The starting design is a nanobody (VHH) of 116 residues, modelled against the strands and loops of a DUF538 domain-containing protein from Asteraceae. All structures and binding effects described here come from computation, and none has been measured experimentally.

Target sequence: MSPITPEIRACAEILTGNDVCVEKAKSLLREYHLPDGLLPVKDVEELGFVKETGFFWIKQKNDITHEFEKAGRHISYATEISSYFENCKIKKLSGVKSKELMIWISLTKIYAESPTSDKITVNTPTGISKTFPKDAFMA

Starting nanobody: EVQLVESGGGLVQPGRSLTLSCAASGFTSSINIMGWYRQAPGKQRELVAAIISDGTGRADSVKGRFTISRDNAKNSIYLQMNSLRPEDTALYYCAAGRIFYNYLYWGQGTQVTVSS

Co-folded model of the target and the binder:
Amino acid sequence: MSPITPEIRACAEILTGNDVCVEKAKSLLREYHLPDGLLPVKDVEELGFVKETGFFWIKQKNDITHEFEKAGRHISYATEISSYFENCKIKKLSGVKSKELMIWISLTKIYAESPTSDKITVNTPTGISKTFPKDAFMA
Amino acid sequence: EVQLVESGGGLVQPGRSLTLSCAASGFTSSINIMGWYRQAPGKQRELVAAIISDGTGRADSVKGRFTISRDNAKNSIYLQMNSLRPEDTALYYCAAGRIFYNYLYWGQGTQVTVSS
Repeated sequence: MSPITPEIRACAEILTGNDVCVEKAKSLLREYHLPDGLLPVKDVEELGFVKETGFFWIKQKNDITHEFEKAGRHISYATEISSYFENCKIKKLSGVKSKELMIWISLTKIYAESPTSDKITVNTPTGISKTFPKDAFMA
Repeated sequence: EVQLVESGGGLVQPGRSLTLSCAASGFTSSINIMGWYRQAPGKQRELVAAIISDGTGRADSVKGRFTISRDNAKNSIYLQMNSLRPEDTALYYCAAGRIFYNYLYWGQGTQVTVSS
């Protein structure tokens, strides 16, 4: 069941249109001290953000896969992505997976240790993690 | 170091089945993904199947015919190969690694030959 309920929508700033949504997503990432290329979404239909809780979502037309060449990784992004923003962190992330060998593995948290850190750390649901250079995920 | 030992290869007729085994030993505490690759004559090595040690995922490239499985207690993986065809003839390698890292440990390989 989608976490995007009528109650949450009533509390959110909601944007439509691809260009506006993409720029808002990059702006939010920068505001929370995360690399602005982390969400390379396309054909975005809707973006919502609840400032009071940090809850965030994107609805895009199709599933996509993006290659982060500097990280050596392929990451998939579902038609519905959601998370909570905190300072230097995305948590409870849904709709984002990393390809490891042939297996798509869910990512649930991405964070930096501080606003000035040059690294970010990604986590799986079971606590497996890796730290990467931030610049691998800049737009 | 991690050591990987494959077994179970051989010469079989088309349509038959084989089970490959791979046991991991040594410093295996960092290993959380294992898989099978194969290399046919004149071709590049390709991924056949992989499985995550915590049971949260698996994948294969020969759907419907090959099934990967894992025995956590023995740090071993298996490849059940059914309905074998001549194009499955290859040297089959066990590989092991750590999720989010591109480095893999390799076994020596076990030959599978499918021929009349």

Residues are numbered sequentially along each chain, without an antibody numbering scheme. In the binder's CDR3 loop, Phe100 lies against target Glu100, Leu107, Val122, Thr124, Ile128, Ser129 and Lys130, and makes backbone hydrogen bonds to target Arg73 and Glu100. Beside it, binder Ile99 touches target Glu100, Ile105 and Ile128. The target's hydrophobic stretch of Leu101, Met102 and Ile103 meets binder Ile33 from CDR1, Ala50, Ile52 and Ala59 from CDR2, and Leu47 and Ser61 from the framework.

Each design mutates the best binder so far, called the baseline, and is compared with it.

## Design 1: I52V and G57V

In CDR2, Ile52 rests against target Ile103 and Ile105, while Gly57 grazes target Ile103. With valine at both positions, predicted binding is about the same, and the baseline stays.

Val57 now contacts target Ile103, but the shorter Val52 only brushes the target, and nearby framework contacts rearrange. Hydrophobic gains and losses may cancel.

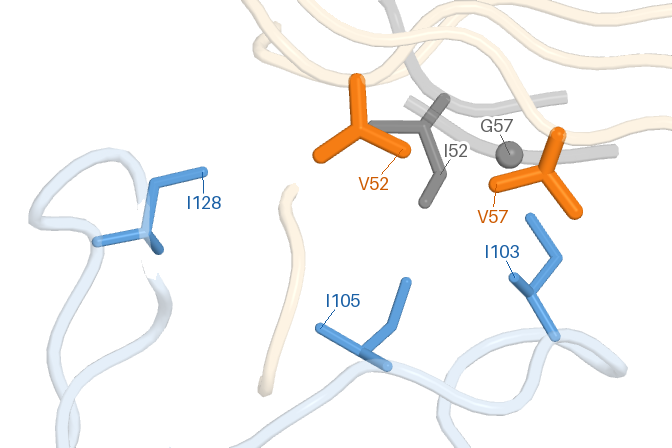
I52V and G57V are shown with the old side chains in gray, the new ones in orange, and target Ile103, Ile105 and Ile128 in blue. The close-ups each come from a single predicted structure, whose polar contacts are dashed; some don't hold up in repeat predictions, and the text doesn't count them.

## Design 2: D54N and F100Q

Asp54 in CDR2 hydrogen bonds to target Thr126, and the Phe100 ring lies against the target's strands. Giving both positions amide side chains makes a much poorer predicted binder.

The nanobody can no longer be placed reliably. Trading a hydrophobic ring for a polar group is a plausible cause, though this design cannot separate the mutations.

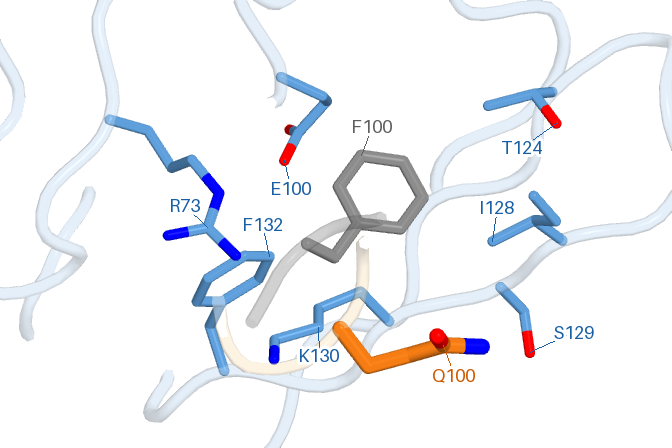
F100Q is shown among target residues including Arg73, Glu100, Ile128 and Lys130.

## Design 3: D54P

Here Asp54, the partner of target Thr126, changes alone to proline. The result is a poorer predicted binder.

Its position on the target is uncertain. Proline removes the hydrogen-bonding side chain and restricts the backbone, and either effect could unsettle CDR2.

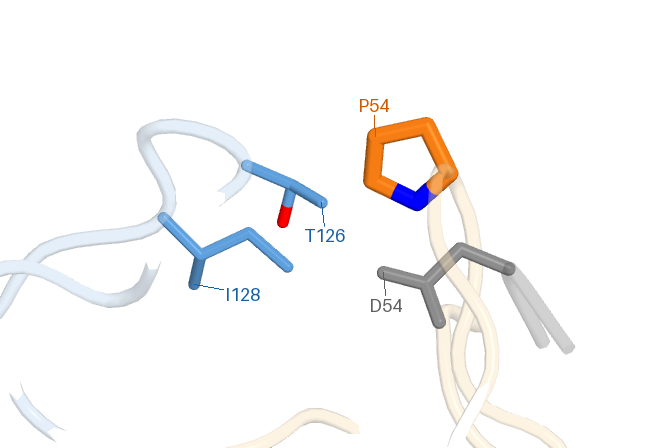
D54P appears with target Thr126 and Ile128.

## Design 4: F100W

Tryptophan replaces binder Phe100, enlarging the ring that touches target Leu107, Val122 and Ile128. This design is a poorer predicted binder.

Trp100 keeps the old contacts and also reaches target Ser98 and Phe132. Elsewhere, binder Leu47 loses target Leu101, and binder Ala59 loses target Met102. The extra bulk may shift the nanobody, so that touching more at one spot costs contact at another.

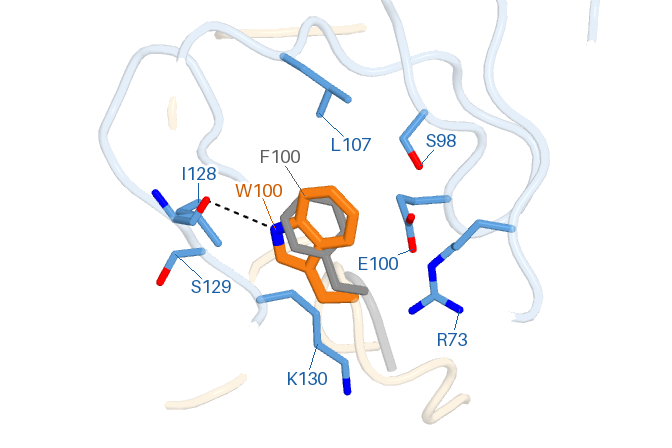
The view of F100W includes target Ser98, Glu100, Leu107, Ile128 and Lys130.

## Design 5: F100V

Valine keeps binder position 100 hydrophobic but removes the ring spanning target Val122, Thr124 and Ile128. The mutant is a much poorer predicted binder.

No dependable arrangement of the complex emerges. Valine is probably too short to cover the surface that phenylalanine does.

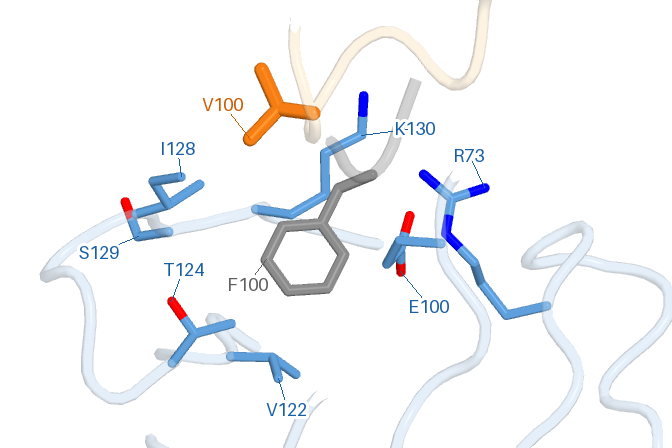
F100V is drawn with target residues including Val122, Thr124, Ile128 and Lys130.

## Design 6: F100I

Isoleucine, one carbon larger than valine, takes the place of Phe100 against the same target strands. It gives a much poorer predicted binder.

The placement is again uncertain. Hydrophobicity alone seems insufficient here, and a flat ring probably fits where a branched chain does not.

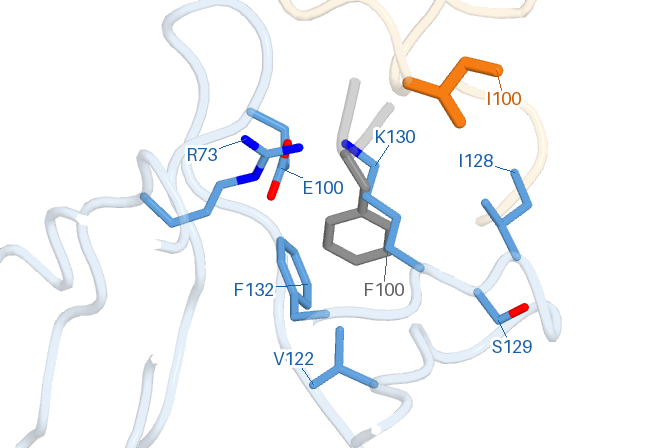
The close-up of F100I includes target Val122, Ile128, Lys130 and Phe132.

## Design 7: N32D

Asn32 in CDR1 lightly touches target Ile128, and aspartate adds a negative charge with little change in shape. The design is a poorer predicted binder.

Asp32 sits more closely against target Ile128. Binder Tyr37 takes over from Leu47 at target Leu101 and Met102, and binder Ile52 loses target Ile103. Pressing a charge against a hydrophobic side chain may be costly because it gives up contact with water.

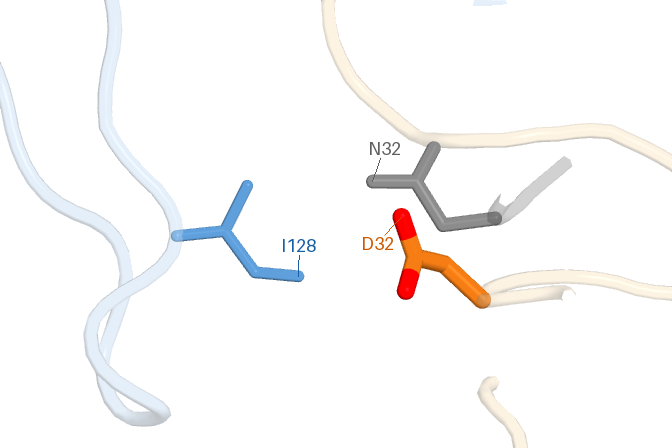
N32D is shown beside target Ile128.

## Design 8: I33Y

Ile33 in CDR1, which leans on target Leu101, becomes tyrosine. Predicted binding is essentially unchanged, and the mutation is not kept.

Tyr33 hydrogen bonds to the backbone of target Leu101 and reaches target Ile103. Binder Leu47 and Ala59 lose contacts along that same stretch, which may offset the gain.

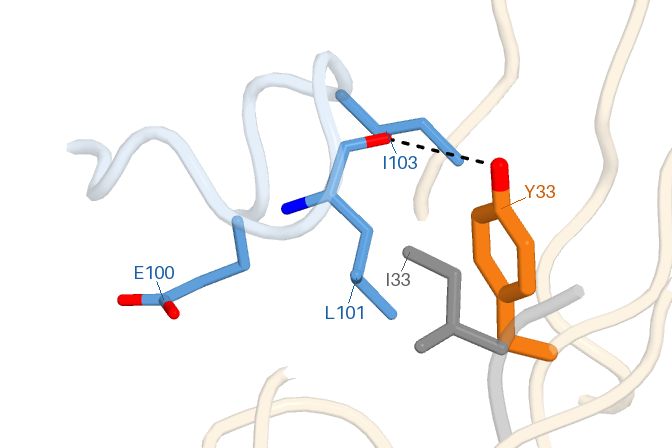
I33Y appears with target Glu100, Leu101 and Ile103.

## Design 9: R58K

Arg58 in CDR2 makes only glancing contact with target Ile103, and lysine preserves its positive charge. This is a better predicted binder, and R58K joins the baseline.

Lys58 touches target Ile103 just as lightly, so its contacts do not explain the improvement. In this baseline, binder Phe100 also has a backbone hydrogen bond to target Lys130, and binder Ile33 touches target Glu100.

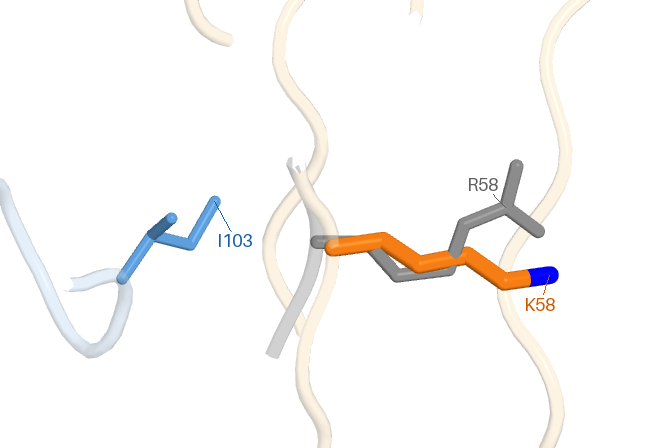
R58K is drawn with target Ile103.

## Design 10: N32Q

Glutamine lengthens binder Asn32, at the edge of target Ile128, by one carbon. The outcome is a much poorer predicted binder.

Gln32 settles against target Ile128, but binder Ile33 loses target Glu100, and Phe100 loses its backbone bond to target Lys130. As with aspartate, closer contact here brings no benefit, so charge is unlikely to be the whole problem.

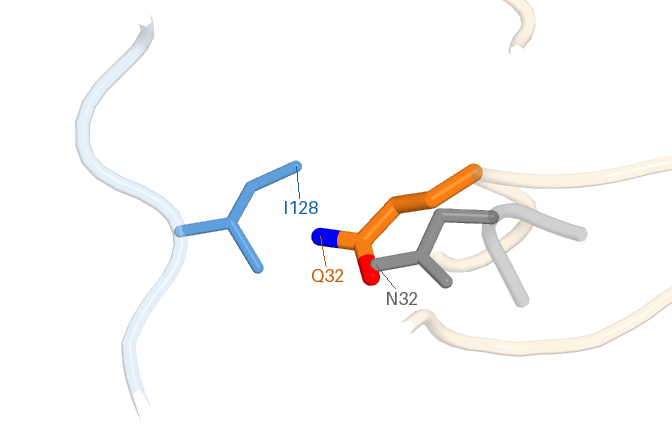
The close-up shows N32Q and target Ile128.

## Design 11: D54R and F100L

Arginine reverses the charge of binder Asp54 beside target Thr126, while leucine replaces the Phe100 ring on the target's strands. Together they make a much poorer predicted binder.

The model finds no trustworthy placement. This fits a need for the phenylalanine ring at binder position 100, although Arg54 may share the blame.

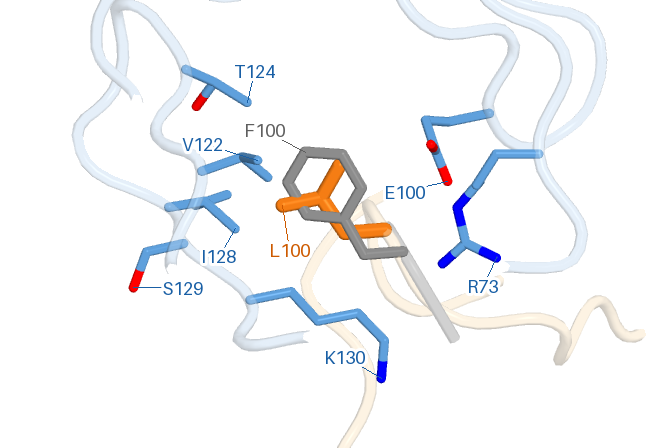
F100L is shown among target residues including Val122, Thr124, Ile128 and Lys130.

## Design 12: Y101E

Tyr101 in CDR3 lies along target Lys130, and the mutation swaps its ring for a negative side chain. The design is a much poorer predicted binder.

Glu101 forms no salt bridge with that lysine and only skims target Arg73 and Leu101. The Phe100 backbone bond to target Lys130 also disappears. The tyrosine ring probably steadies CDR3 by resting on the lysine's hydrocarbon stem.

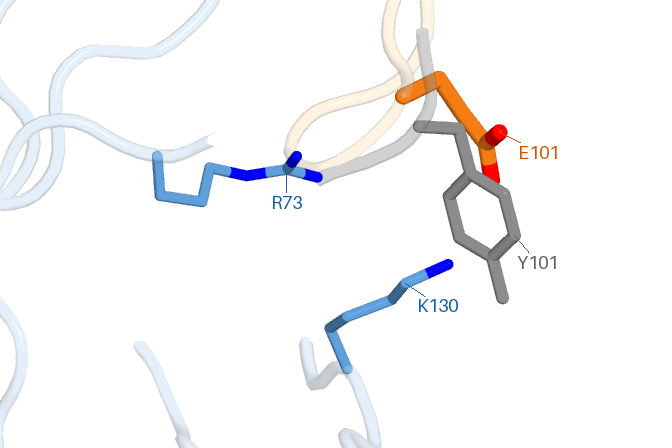
Y101E appears with target Arg73 and Lys130.

## Design 13: N32Q and Y101E

This design combines mutations at binder Asn32, near target Ile128, and binder Tyr101, against target Lys130. It is a much poorer predicted binder.

Gln32 contacts target Ile128, while Glu101 has no lasting partner. CDR3 loses contact with target Leu107 and hydrogen bonds to target Lys130 and Arg73. Neither mutation rescues the other.

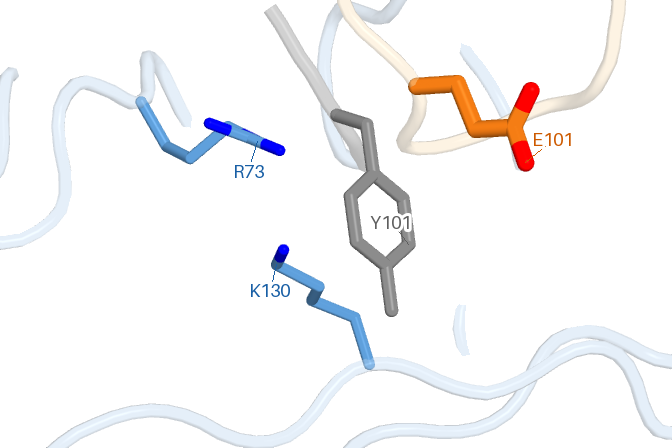
Y101E in the double mutant is drawn with target Arg73 and Lys130.

## Design 14: K58D

Binder Lys58, just within reach of target Ile103, becomes a short, negative aspartate. The reversal yields a much poorer predicted binder.

Asp58 makes no consistent contact, and in CDR3 the bonds from Phe100 to target Lys130 and from Asn102 to target Arg73 vanish. The effect seems indirect. Charge may matter, but it cannot alone explain why lysine also outperforms arginine.

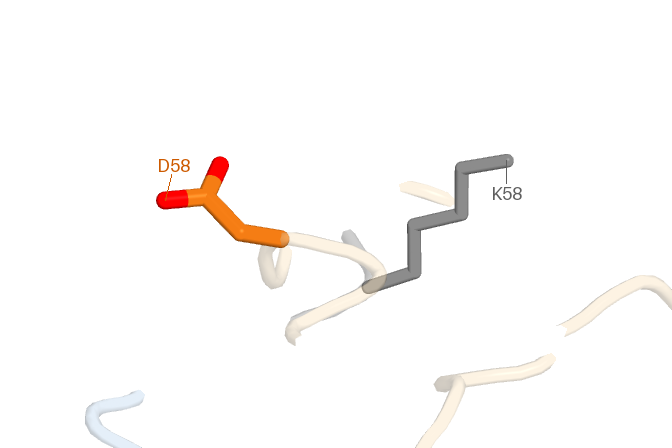
K58D is shown with the previous binder superimposed on the new pose, and no target residue lies near enough to be drawn.

## Design 15: N32W and I52T

Binder Asn32, near target Ile128, becomes a bulky tryptophan, and binder Ile52, against target Ile103 and Ile105, becomes a smaller, polar threonine. The pair gives a much poorer predicted binder.

Trp32 finds no stable partner, Thr52 retains only target Ile103, and CDR3 loses hydrogen bonds. Either the bulk in CDR1 or the reduced hydrophobic cover in CDR2 could be responsible.

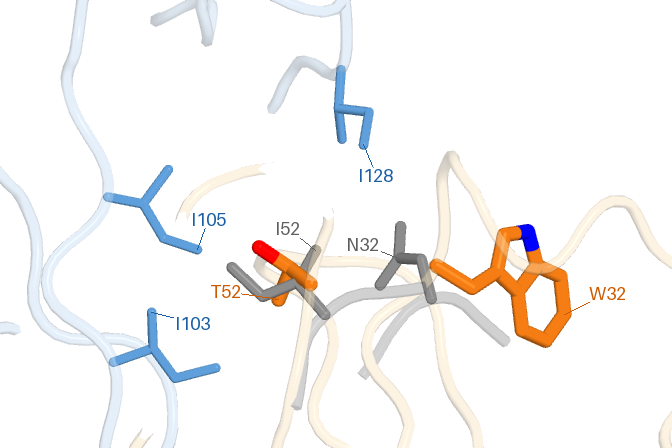
I52T and N32W appear with target Ile103, Ile105 and Ile128.

## Design 16: N102W

Asn102 in CDR3 hydrogen bonds to target Arg73. With tryptophan there, the nanobody is a much poorer predicted binder.

Trp102 does not engage the target consistently, and the Phe100 backbone bond to target Lys130 is lost. A small polar group likely suits the arginine better than a large ring does.

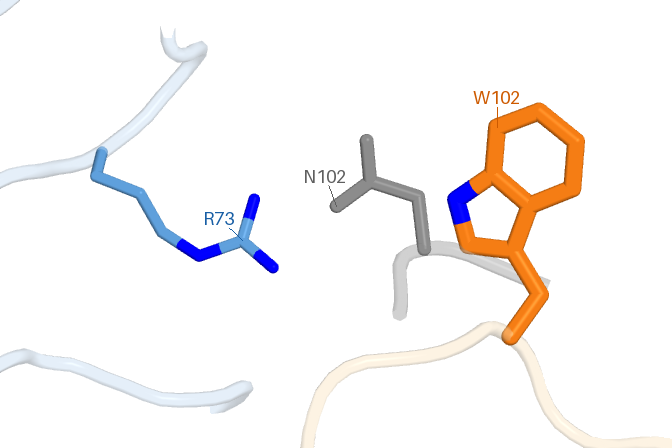
The close-up shows N102W and target Arg73.

## Design 17: S53N and G97K

Neither Ser53 in CDR2 nor Gly97 in CDR3 makes lasting contact with the target. Changing them to asparagine and lysine produces a better predicted binder, and both mutations enter the baseline.

Lys97 forms a salt bridge with target Glu100 and lies against target Leu101, although it also approaches the positive target Arg73. Binder Asn102 gains a bond to the backbone of target Gly72, while Asp54 loses its bond to target Thr126 and Phe100 its packing against target Glu100. Lysine's charged tip and long hydrocarbon stem make it the likelier contributor, since Asn53 still has no steady partner, but neither mutation is tested alone.

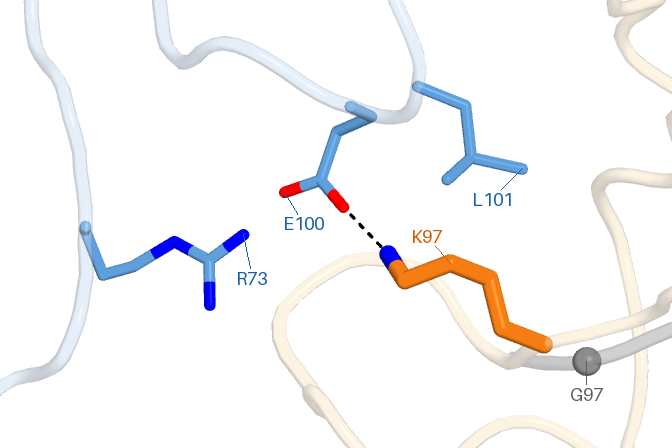
G97K is drawn with target Arg73, Glu100 and Leu101.

## Design 18: Y101R

Binder Tyr101, resting on target Lys130, becomes a positive arginine. This makes a much poorer predicted binder.

Arg101 sits near the like charge of that lysine, and CDR3 loses hydrogen bonds to target Gly72, Arg73 and Lys130. Repulsion may contribute, but since glutamate also fares badly, losing the ring is the simpler shared explanation.

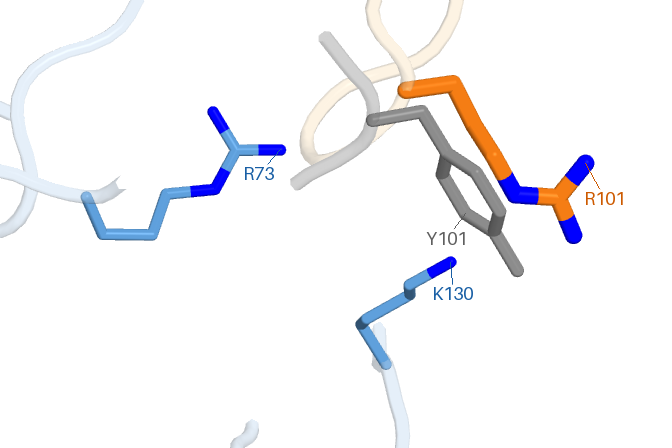
Y101R is shown with target Arg73 and Lys130.

## What this target wants from a binder

The best design is Design 17, which carries S53N, R58K and G97K. It is a much better predicted binder than the start, and its interface is modelled with confidence.

Final nanobody: EVQLVESGGGLVQPGRSLTLSCAASGFTSSINIMGWYRQAPGKQRELVAAIINDGTGKADSVKGRFTISRDNAKNSIYLQMNSLRPEDTALYYCAAKRIFYNYLYWGQGTQVTVSS

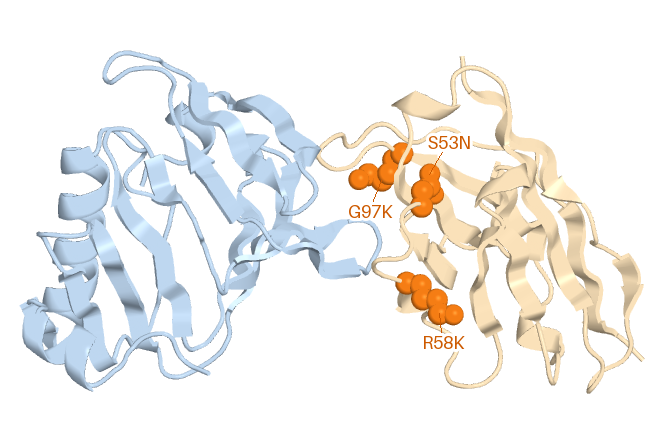
The whole final complex is shown with the target in pale blue, the binder in pale orange, and the side chains that differ from the start as orange spheres.

The predictions favor an interface built around CDR3. Binder Phe100 supplies a flat ring against the target's strands and backbone bonds to target Arg73, Glu100 and Lys130. Around it, the binder has a hydrophobic Ile99, an aromatic Tyr101 against target Lys130, and a small polar Asn102 bonding to target Gly72 and Arg73. Lys97, introduced alongside Asn53, offers a positive charge to target Glu100.

The target's hydrophobic stretch from Leu101 to Ile105 is covered by binder Ile33, Leu47, Ala50, Ile52, Ala59 and Leu104, and some hydrophobic or aromatic exchanges in this area leave predicted binding level. At the binder's margins, lysine is the best residue tried at position 58, and asparagine at position 32.

The predictions disfavor larger, aliphatic or polar replacements for binder Phe100, either charge at 101, a bulky ring at 102, proline at 54 and aspartate at 58. They reward added contact most plausibly when the CDR3 hydrogen bonds and the surrounding hydrophobic packing stay in place.